Student: The target is a DUF4332 domain-containing protein from Cyanophyceae.

Target sequence: MSAKNTNNQNRIQSRDWPIEQLPGLSDEEQSQLHNFGIPSTVALIKQGKTLEKRLALANKLQIHLQYVNKWMALADLARIPSVGIQYCGLLLHAGIASVAQLAQTPSHRLHQQIMRLQVATMQRRDLCPAIELVQQWSQQAKIVGNGE

Starting binder: SKKFDEKEFEEFFKEKFEFYVKRANISKELSEYEIIKKLITYGFSMEVLQVGYNSDYSEEDFEKFFDAYIRLTKKYVKKFKQ

Predicted starting complex, target first:
């Protein structure tokens, strides 16, 4: 999908995704978010930026706060271009729940943890991202986090 | 720093495993890989691993925690498919 960040030559820009592209939302949850005026990941981040706002959203949707926190984590991570909707779930699997956390996590440690998880629990070494990609995640996380 | 307690962690792990299997409507007919993939997608790993990330563990106790997570994931997926 075409994005507003058309000046891509020398900088990394935060990404915005249709809410339907986030993993782990049911069709009903997608519809509820649309009905509440949240059609995209940036809109979700805005409406859930504080604990007070996340509690209000959870109450409005009549769901547990933990589901909103999960969606917030995915939406936040997906802002990073090299992560996107493709890798936000893998980062959650590795225990990374925010751009800020990713920016502060040593890339080699994160890569080793991902490798251990993918090999030991899923037996899919072929799905492990290369260290270069994990380093790119961290670099872009610092840029996207500072652009707040 | 906090000491890792595997018994306490397993009780928490089991509760969340059962919760997310139900939420994601996971079939026992799925492969172990597809079961784990669904658990990840629906937020199981985030919720469970954040306990360790939010705890004040030494490096040694964090490694025990992380090893337990991996071991318990394999254990509970196998038990689920029995």
């Amino acid at each position: 999908m075409s994005a507003k960040n058309t000046n891509n030559q020398n900088r990394i820009q935060s990404r915005d995704w249709p809410i339907e592209q986030l993993p782990g939302l049911s069709d009903e949850e997608q519809s509820q978010l649309h009905n509440f005026g949240i059609p995209s990941t940036v809109a979700l981040i805005k409406q859930g930026k504080t604990l007070e706002k996340r509690l209000a959203l959870a109450n409005k949707l009549q769901i547990h706060l933990q589901y909103v926190n999960k969606w917030m984590a995915l939406a936040d991570l997906a802002r990073i271009p090299s992560v996107g909707i493709q890798y936000c779930g893998l980062l959650l699997h590795a225990g990374i729940a925010s751009v800020a956390q990713l920016a502060q996590t040593p890339s080699h440690r994160l890569h080793q943890q991902i490798m251990r998880l993918q090999v030991a629990t899923m037996q899919r070494r072929d799905l492990c991202p290369a260290i270069e990609l994990v380093q790119q995640w961290s670099q872009q996380a610092k840029i996207v986090g500072n652009g707040e | 720093s906090k000491k890792f307690d595997e018994k306490e962690f397993e009780e928490f792990f089991k509760e969340k495993f059962e919760f997310y299997v139900k939420r994601a409507n996971i079939s026992k007919e799925l492969s172990e890989y597809e079961i784990i993939k669904k658990l990840i997608t629906y937020g199981f790993s985030m919720e469970v691993l954040q306990v360790g990330y939010n705890s004040d563990y030494s490096e040694e106790d964090f490694e025990k925690f992380f090893d337990a997570y991996i071991r318990l994931t394999k254990k509970y997926v196998k038990k689920f498919k029995q």

All structures and outcomes here are computed predictions, not measurements.

The first mutant makes binder edits R23L in helix 1 and I40F and Y42N in helix 2. Arg23 pairs with the target's Glu29 and touches its Tyr67, Ile40 meets its His93 and Met122, and Tyr42 grazes its Lys70. What happens?

Tutor: It is predicted to bind far better and becomes the reference. Leu23 lies against target His64, Gln66 and Tyr67, Phe40 adds target Leu117, and Asn42 hydrogen-bonds to target Tyr67. Fuller packing probably outweighs the lost salt bridge, though no edit can be credited alone.

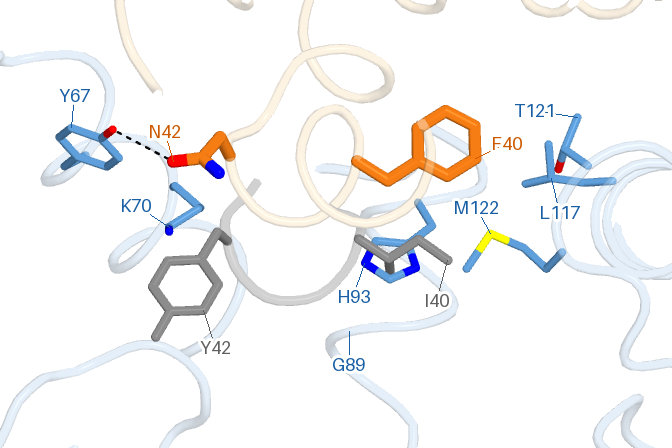
I40F and Y42N near target Tyr67, His93 and Leu117, with old side chains gray, new ones orange and target residues blue. Dashes in these pictures mark polar contacts in a single prediction; the text follows the consensus of the predictions, so the two can differ.

Student: What about L23R with E63K? Leu23 covers target His64, Gln66 and Tyr67, while Glu63, in binder helix 4, forms a salt bridge with target Arg116.

Tutor: This mutant is much less likely to bind, by the model, and has no reliable placement. Restoring arginine may undo packing, and lysine could repel target Arg116.

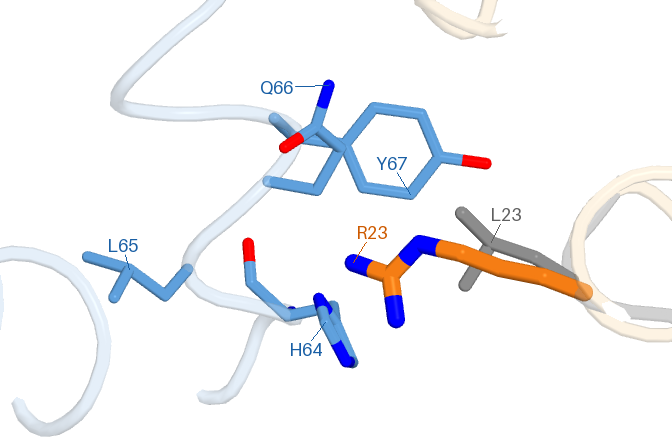
L23R overlaid on the reference pose, near target His64, Gln66 and Tyr67.

Student: And I36G with F66K? In binder helix 2, Ile36 touches target Thr121; in helix 4, Phe66 rests on target Gln113 and Arg116.

Tutor: A far weaker binder is expected, with no dependable docking. Both edits remove hydrophobic surface, and glycine may also loosen the helix.

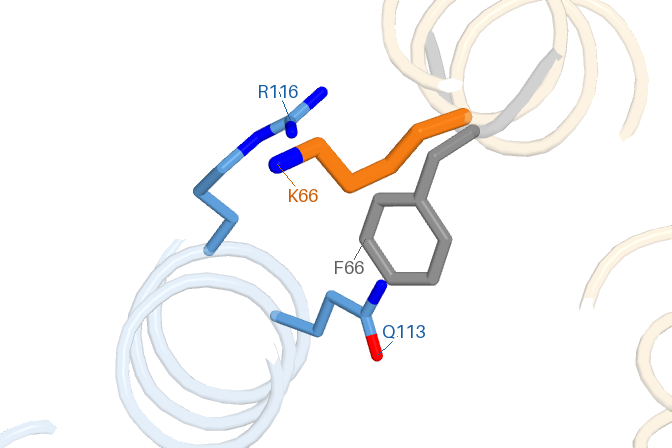
F66K overlaid on the reference pose, beside target Gln113 and Arg116.

Student: F62D and F66Q both change helix 4. Binder Phe62 contacts target Arg109 and Gln113, and Phe66 contacts target Gln113 and Arg116.

Tutor: The mutant underperforms badly in silico, and its position is uncertain. Polar side chains might seem suited to arginine and glutamine, but those also offer carbon-rich stems and flat ends, which rings probably cover better.

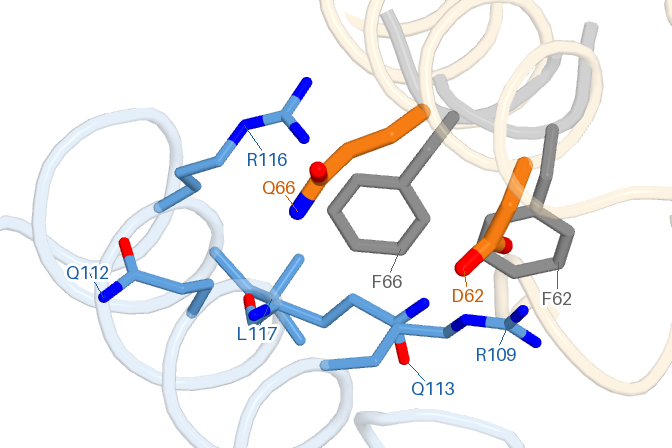
F62D and F66Q overlaid on the reference pose, near target Arg109, Gln113 and Arg116.

Student: How do L49F and Y53G fare in helix 3? Leu49 sits on target Ala94 and Gly95. Tyr53 covers target Gly95 and Ile96, hydrogen-bonding to the target's Gln113 and Ala94 backbone.

Tutor: Predicted binding is far worse. Phe49 keeps leucine's partners, but Gly53 makes no lasting contact and binder Gln50 loses its hydrogen bonds. Removing the tyrosine seems the likelier cause.

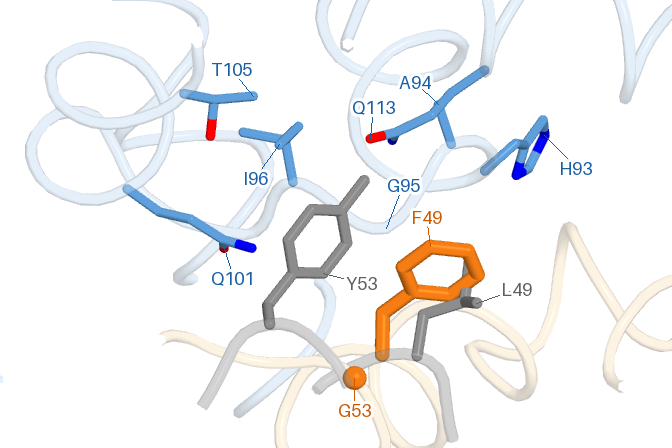
L49F and Y53G beside target Ala94, Gly95, Ile96 and Gln113.

Student: Take F40W, N42F and F62L. Phe40 meets target His93, Leu117 and Met122, Asn42 bonds to target Tyr67, and Phe62 touches target Arg109 and Gln113.

Tutor: That is expected to be a much weaker binder. Trp40 trades target Met122 for Thr121, Phe42 touches target Tyr67 without the hydrogen bond, and Leu62 keeps only target Arg109. Fit may matter more than hydrophobicity alone.

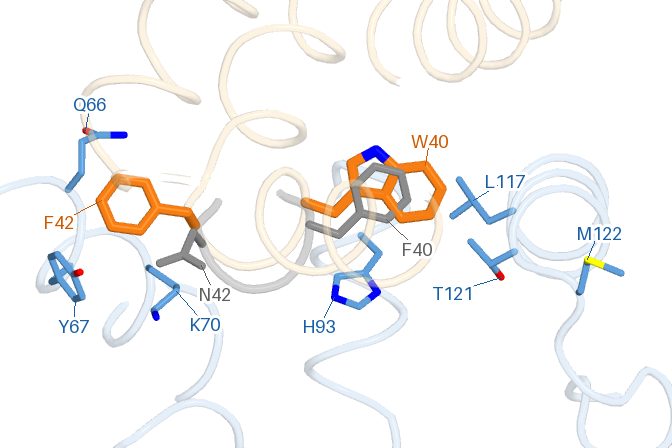
F40W and N42F near target Tyr67, His93, Leu117 and Thr121.

Student: What of L23Y, E63A and F66R? Leu23 lies against target His64, Gln66 and Tyr67, while binder Glu63 and Phe66 both engage target Arg116.

Tutor: The model makes binding far less likely and settles on no trustworthy arrangement. Removing a negative charge and adding a positive one beside target Arg116 plausibly causes repulsion.

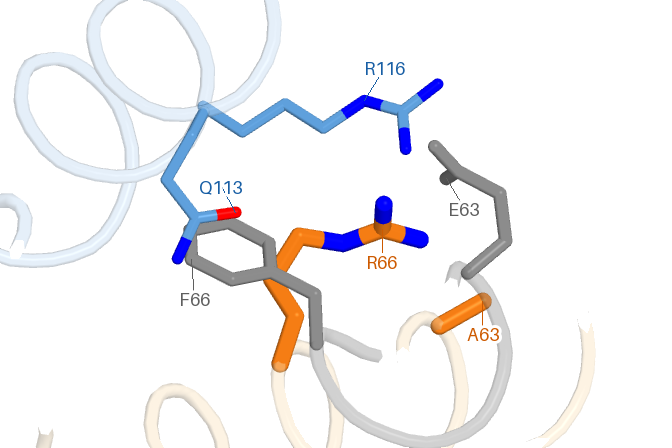
F66R and E63A with target Gln113 and Arg116.

Student: Suppose F66R comes with N42M and D67E. Asn42 bonds to target Tyr67; in binder helix 4, Phe66 leans on target Arg116 and Asp67 forms a salt bridge with it.

Tutor: It too is predicted to bind far worse, with no credible pose. Every mutant replacing binder Phe66 does poorly, suggesting the ring matters, although it never changes alone.

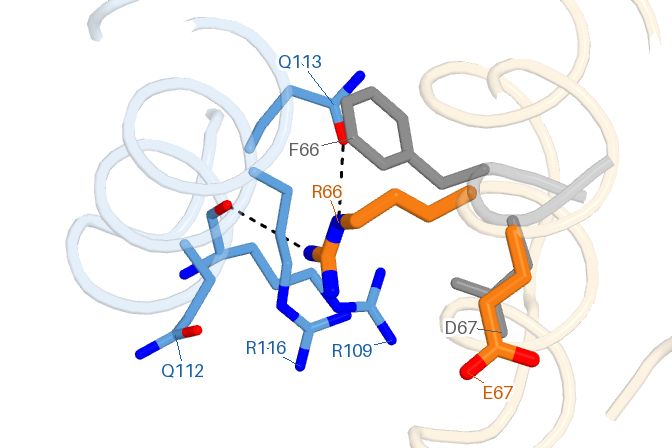
F66R and D67E near target Gln113 and Arg116.

Student: And F19S with G43Y? Phe19, in binder helix 1, touches target His64, and Gly43, in a binder loop, skims target Gln66 and Lys70.

Tutor: In silico, it falls far below the reference. Tyr43 reaches target Gln66 and Tyr67, but Ser19 disengages, binder Tyr20 loses target Gln66, and binder Leu23 loses target Tyr67. The new loop contacts apparently cannot replace helix 1's hold.

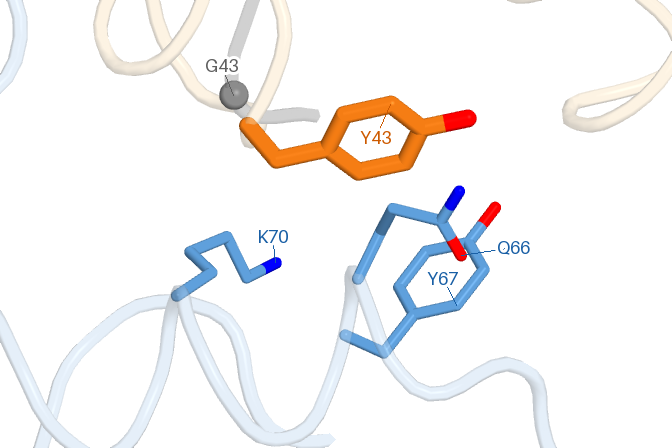
G43Y beside target Gln66, Tyr67 and Lys70.

Student: What do T41D and E63D do? In binder helix 2, Thr41's backbone hydrogen-bonds to target Lys70, and Glu63 in helix 4 pairs with target Arg116.

Tutor: This mutant is predicted to bind better, so both edits join the reference. Asp41 hydrogen-bonds to target His93, and binder Asn42 now bonds to target Lys70. Asp63 only brushes target Arg116, so the gain more plausibly comes from around Asp41, though the edits are not separated.

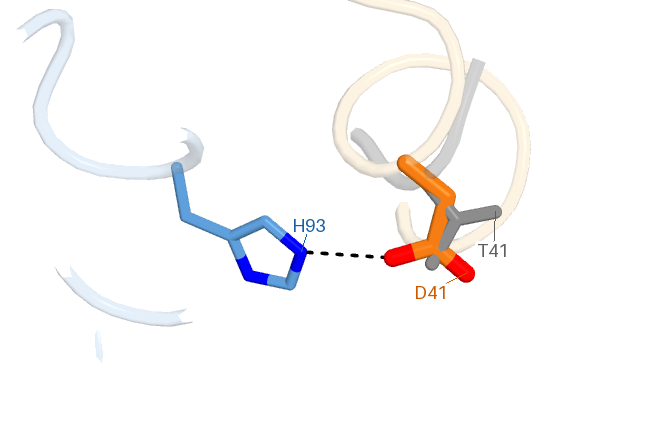
T41D beside target His93.

Student: Consider K37F, Y53I and D67W. Lys37, in binder helix 2, touches target Met122, Tyr53 bonds to target Ala94 and Gln113, and Asp67 pairs with target Arg116.

Tutor: It underperforms the new reference in silico. Phe37 meets target His93 and Met122, Ile53 target Gly95, and Trp67 target Arg116. That packing probably fails to repay the lost salt bridge and hydrogen bonds, including those from binder Asp41 and Asn42.

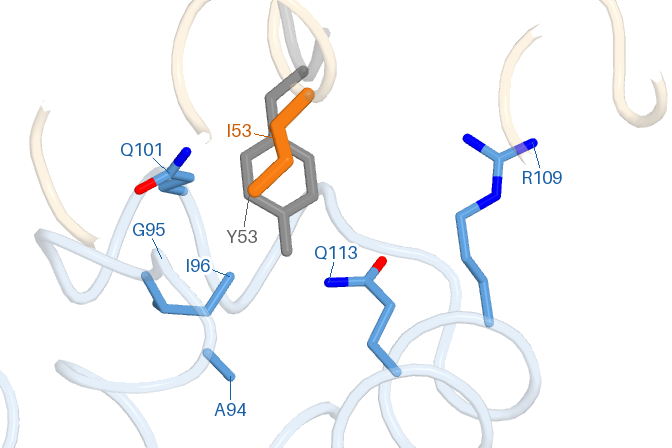
Y53I near target Ala94, Gly95 and Gln113.

Student: How about L49K and Q50Y? Leu49 rests on target Ala94 and Gly95, and its helix 3 neighbor Gln50 hydrogen-bonds to that glycine's backbone.

Tutor: Binding becomes much less likely, by the model, with no convincing placement. Lying close against this target loop may be hard with a charged lysine and a bulky tyrosine.

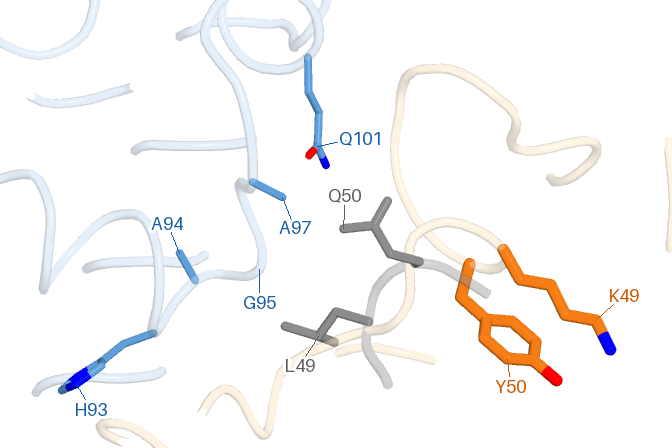
L49K and Q50Y overlaid on the reference pose, near target Ala94 and Gly95.

Student: And K37E with E59D? Lys37 contacts target Met122, while Glu59, in binder helix 4, has no consistent target partner.

Tutor: Predicted binding is about the same, and the reference stays. Glu37 still touches target Met122, and binder Tyr33 gains target Thr121 and Gln123 without evident benefit. The contact at binder position 37 probably depends little on charge.

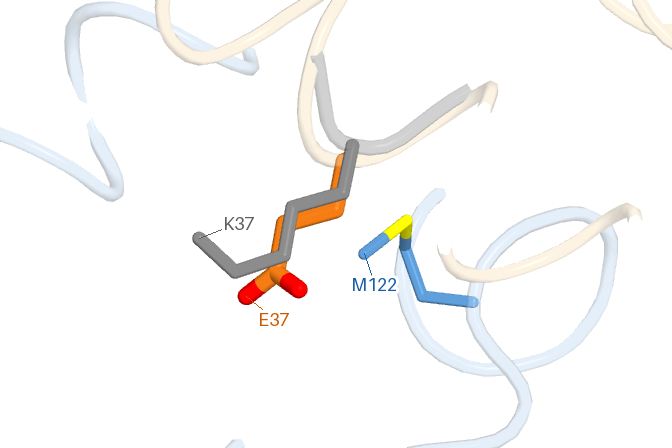
K37E beside target Met122.

Student: Next come G43S, M46W and K74I. Gly43 grazes target Gln66. Met46, in binder helix 3, nestles against target Asn69, Leu92 and Ala97. Lys74, in helix 4, touches target Ala120 and bonds to its backbone.

Tutor: The expectation is a far weaker binder. Ser43 makes only glancing contacts, Trp46 keeps methionine's partners, and Ile74 scarcely reaches target Ala120. Binder Phe19 and Asn42 also lose contacts, perhaps because added bulk disturbs the fit.

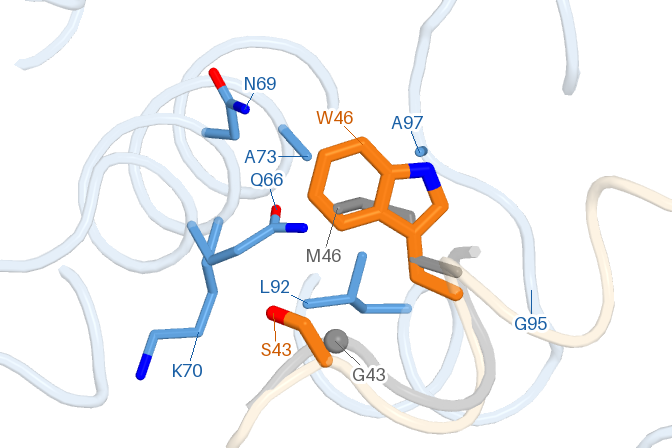
M46W and G43S near target Gln66, Asn69, Leu92 and Ala97.

Student: What follows from F19K and D41I? Phe19 lies on target His64, and Asp41 bonds to target His93.

Tutor: The mutant is predicted to bind much worse. Lys19 merely brushes target Gln66. Ile41's backbone bonds to target Lys70, but binder Asn42 loses that partner and the bond to target His93 disappears. Losing both the ring and these polar links likely hurts.

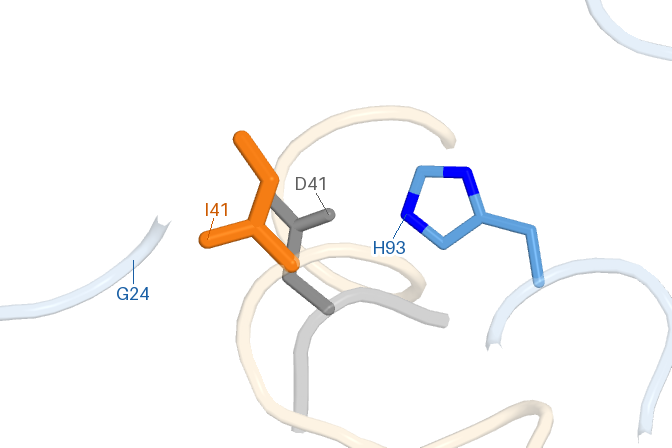
D41I with target Gly24 and His93.

Student: What about F40E, Q50M and Y53F? Phe40 sits among target His93, Leu117, Thr121 and Met122. Gln50 bonds to target Gly95, and Tyr53 to target Ala94 and Gln113.

Tutor: It underperforms by a wide margin in silico, and the binder shifts. Glu40 hardly meets target Thr121, while binder Met50 and Phe53 hold no stable contacts. A charge probably suits that largely nonpolar patch poorly, and the other edits remove hydrogen-bonding groups.

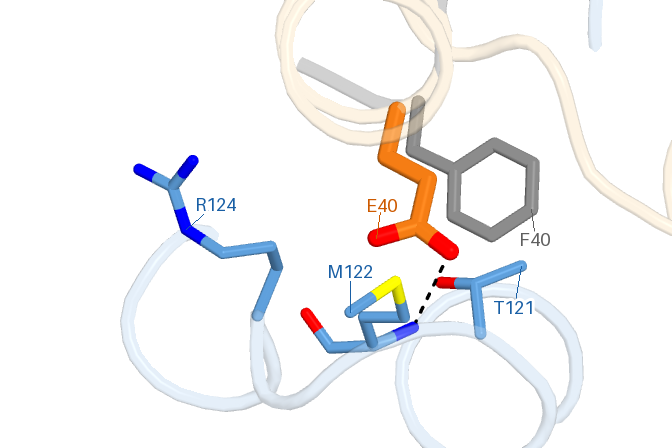
F40E near target Thr121, Met122 and Arg124, with the reference overlaid on the new pose.

Student: And Y20F, F40I and M46P? Tyr20, in binder helix 1, touches and hydrogen-bonds to target Gln66. Phe40 covers the patch around target Leu117, and Met46 meets target Asn69, Leu92 and Ala97.

Tutor: Far weaker binding is predicted. Phe20 keeps its packing without the bond, Ile40 reaches only target His93, and Pro46 touches target Leu92 and Gly95. Shorter side chains probably cover too little, and proline may distort helix 3.

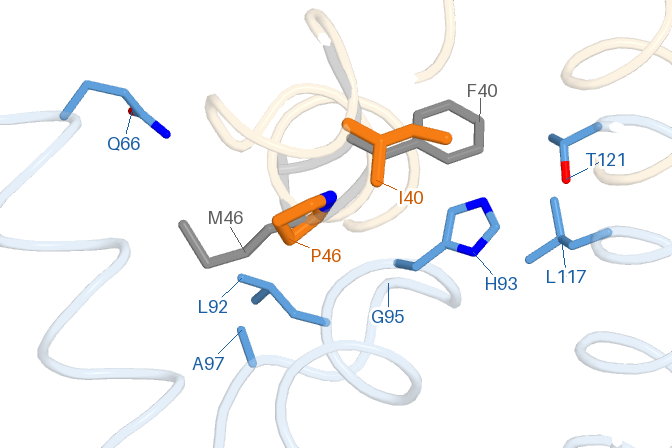
M46P and F40I near target Leu92, His93, Gly95 and Leu117.

Student: Which design ranks highest overall?

Tutor: The one carrying R23L, I40F, T41D, Y42N and E63D. It is predicted to bind far better than the start, with a confidently modelled interface.

Its sequence: SKKFDEKEFEEFFKEKFEFYVKLANISKELSEYEIIKKLFDNGFSMEVLQVGYNSDYSEEDFDKFFDAYIRLTKKYVKKFKQ

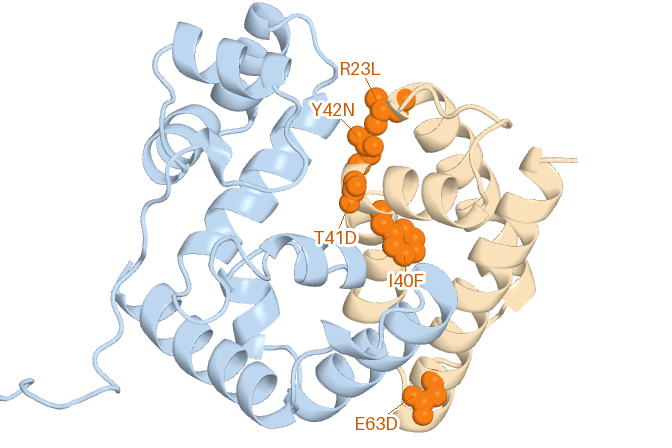
The final complex, with the target pale blue, the binder pale orange and side chains differing from the start as orange spheres.

Student: So what does this target want from a binder?

Tutor: The predictions favor fitted nonpolar packing supported by hydrogen bonds, though grouped edits leave individual contributions uncertain. On the binder, that means Phe19 and Leu23 by target His64, Phe40 among target His93, Leu117 and Met122, Met46 and Leu49 along target Leu92 to Ala97, and Phe62 and Phe66 on the target helix bearing Gln113.

The favored polar links join binder Tyr20 to target Gln66, Asp41 to target His93, Asn42 to target Lys70, Gln50 and Tyr53 to the target's loop backbone, Asp67 to target Arg116, and Lys74 to target Ala120. Binder positions 37 and 59 tolerate the acidic replacements tried. The predictions disfavor charge at binder positions 40 and 49, positive residues facing target Arg116, extra bulk around binder positions 43 and 46, and giving up binder Phe19, Tyr53 or Phe66.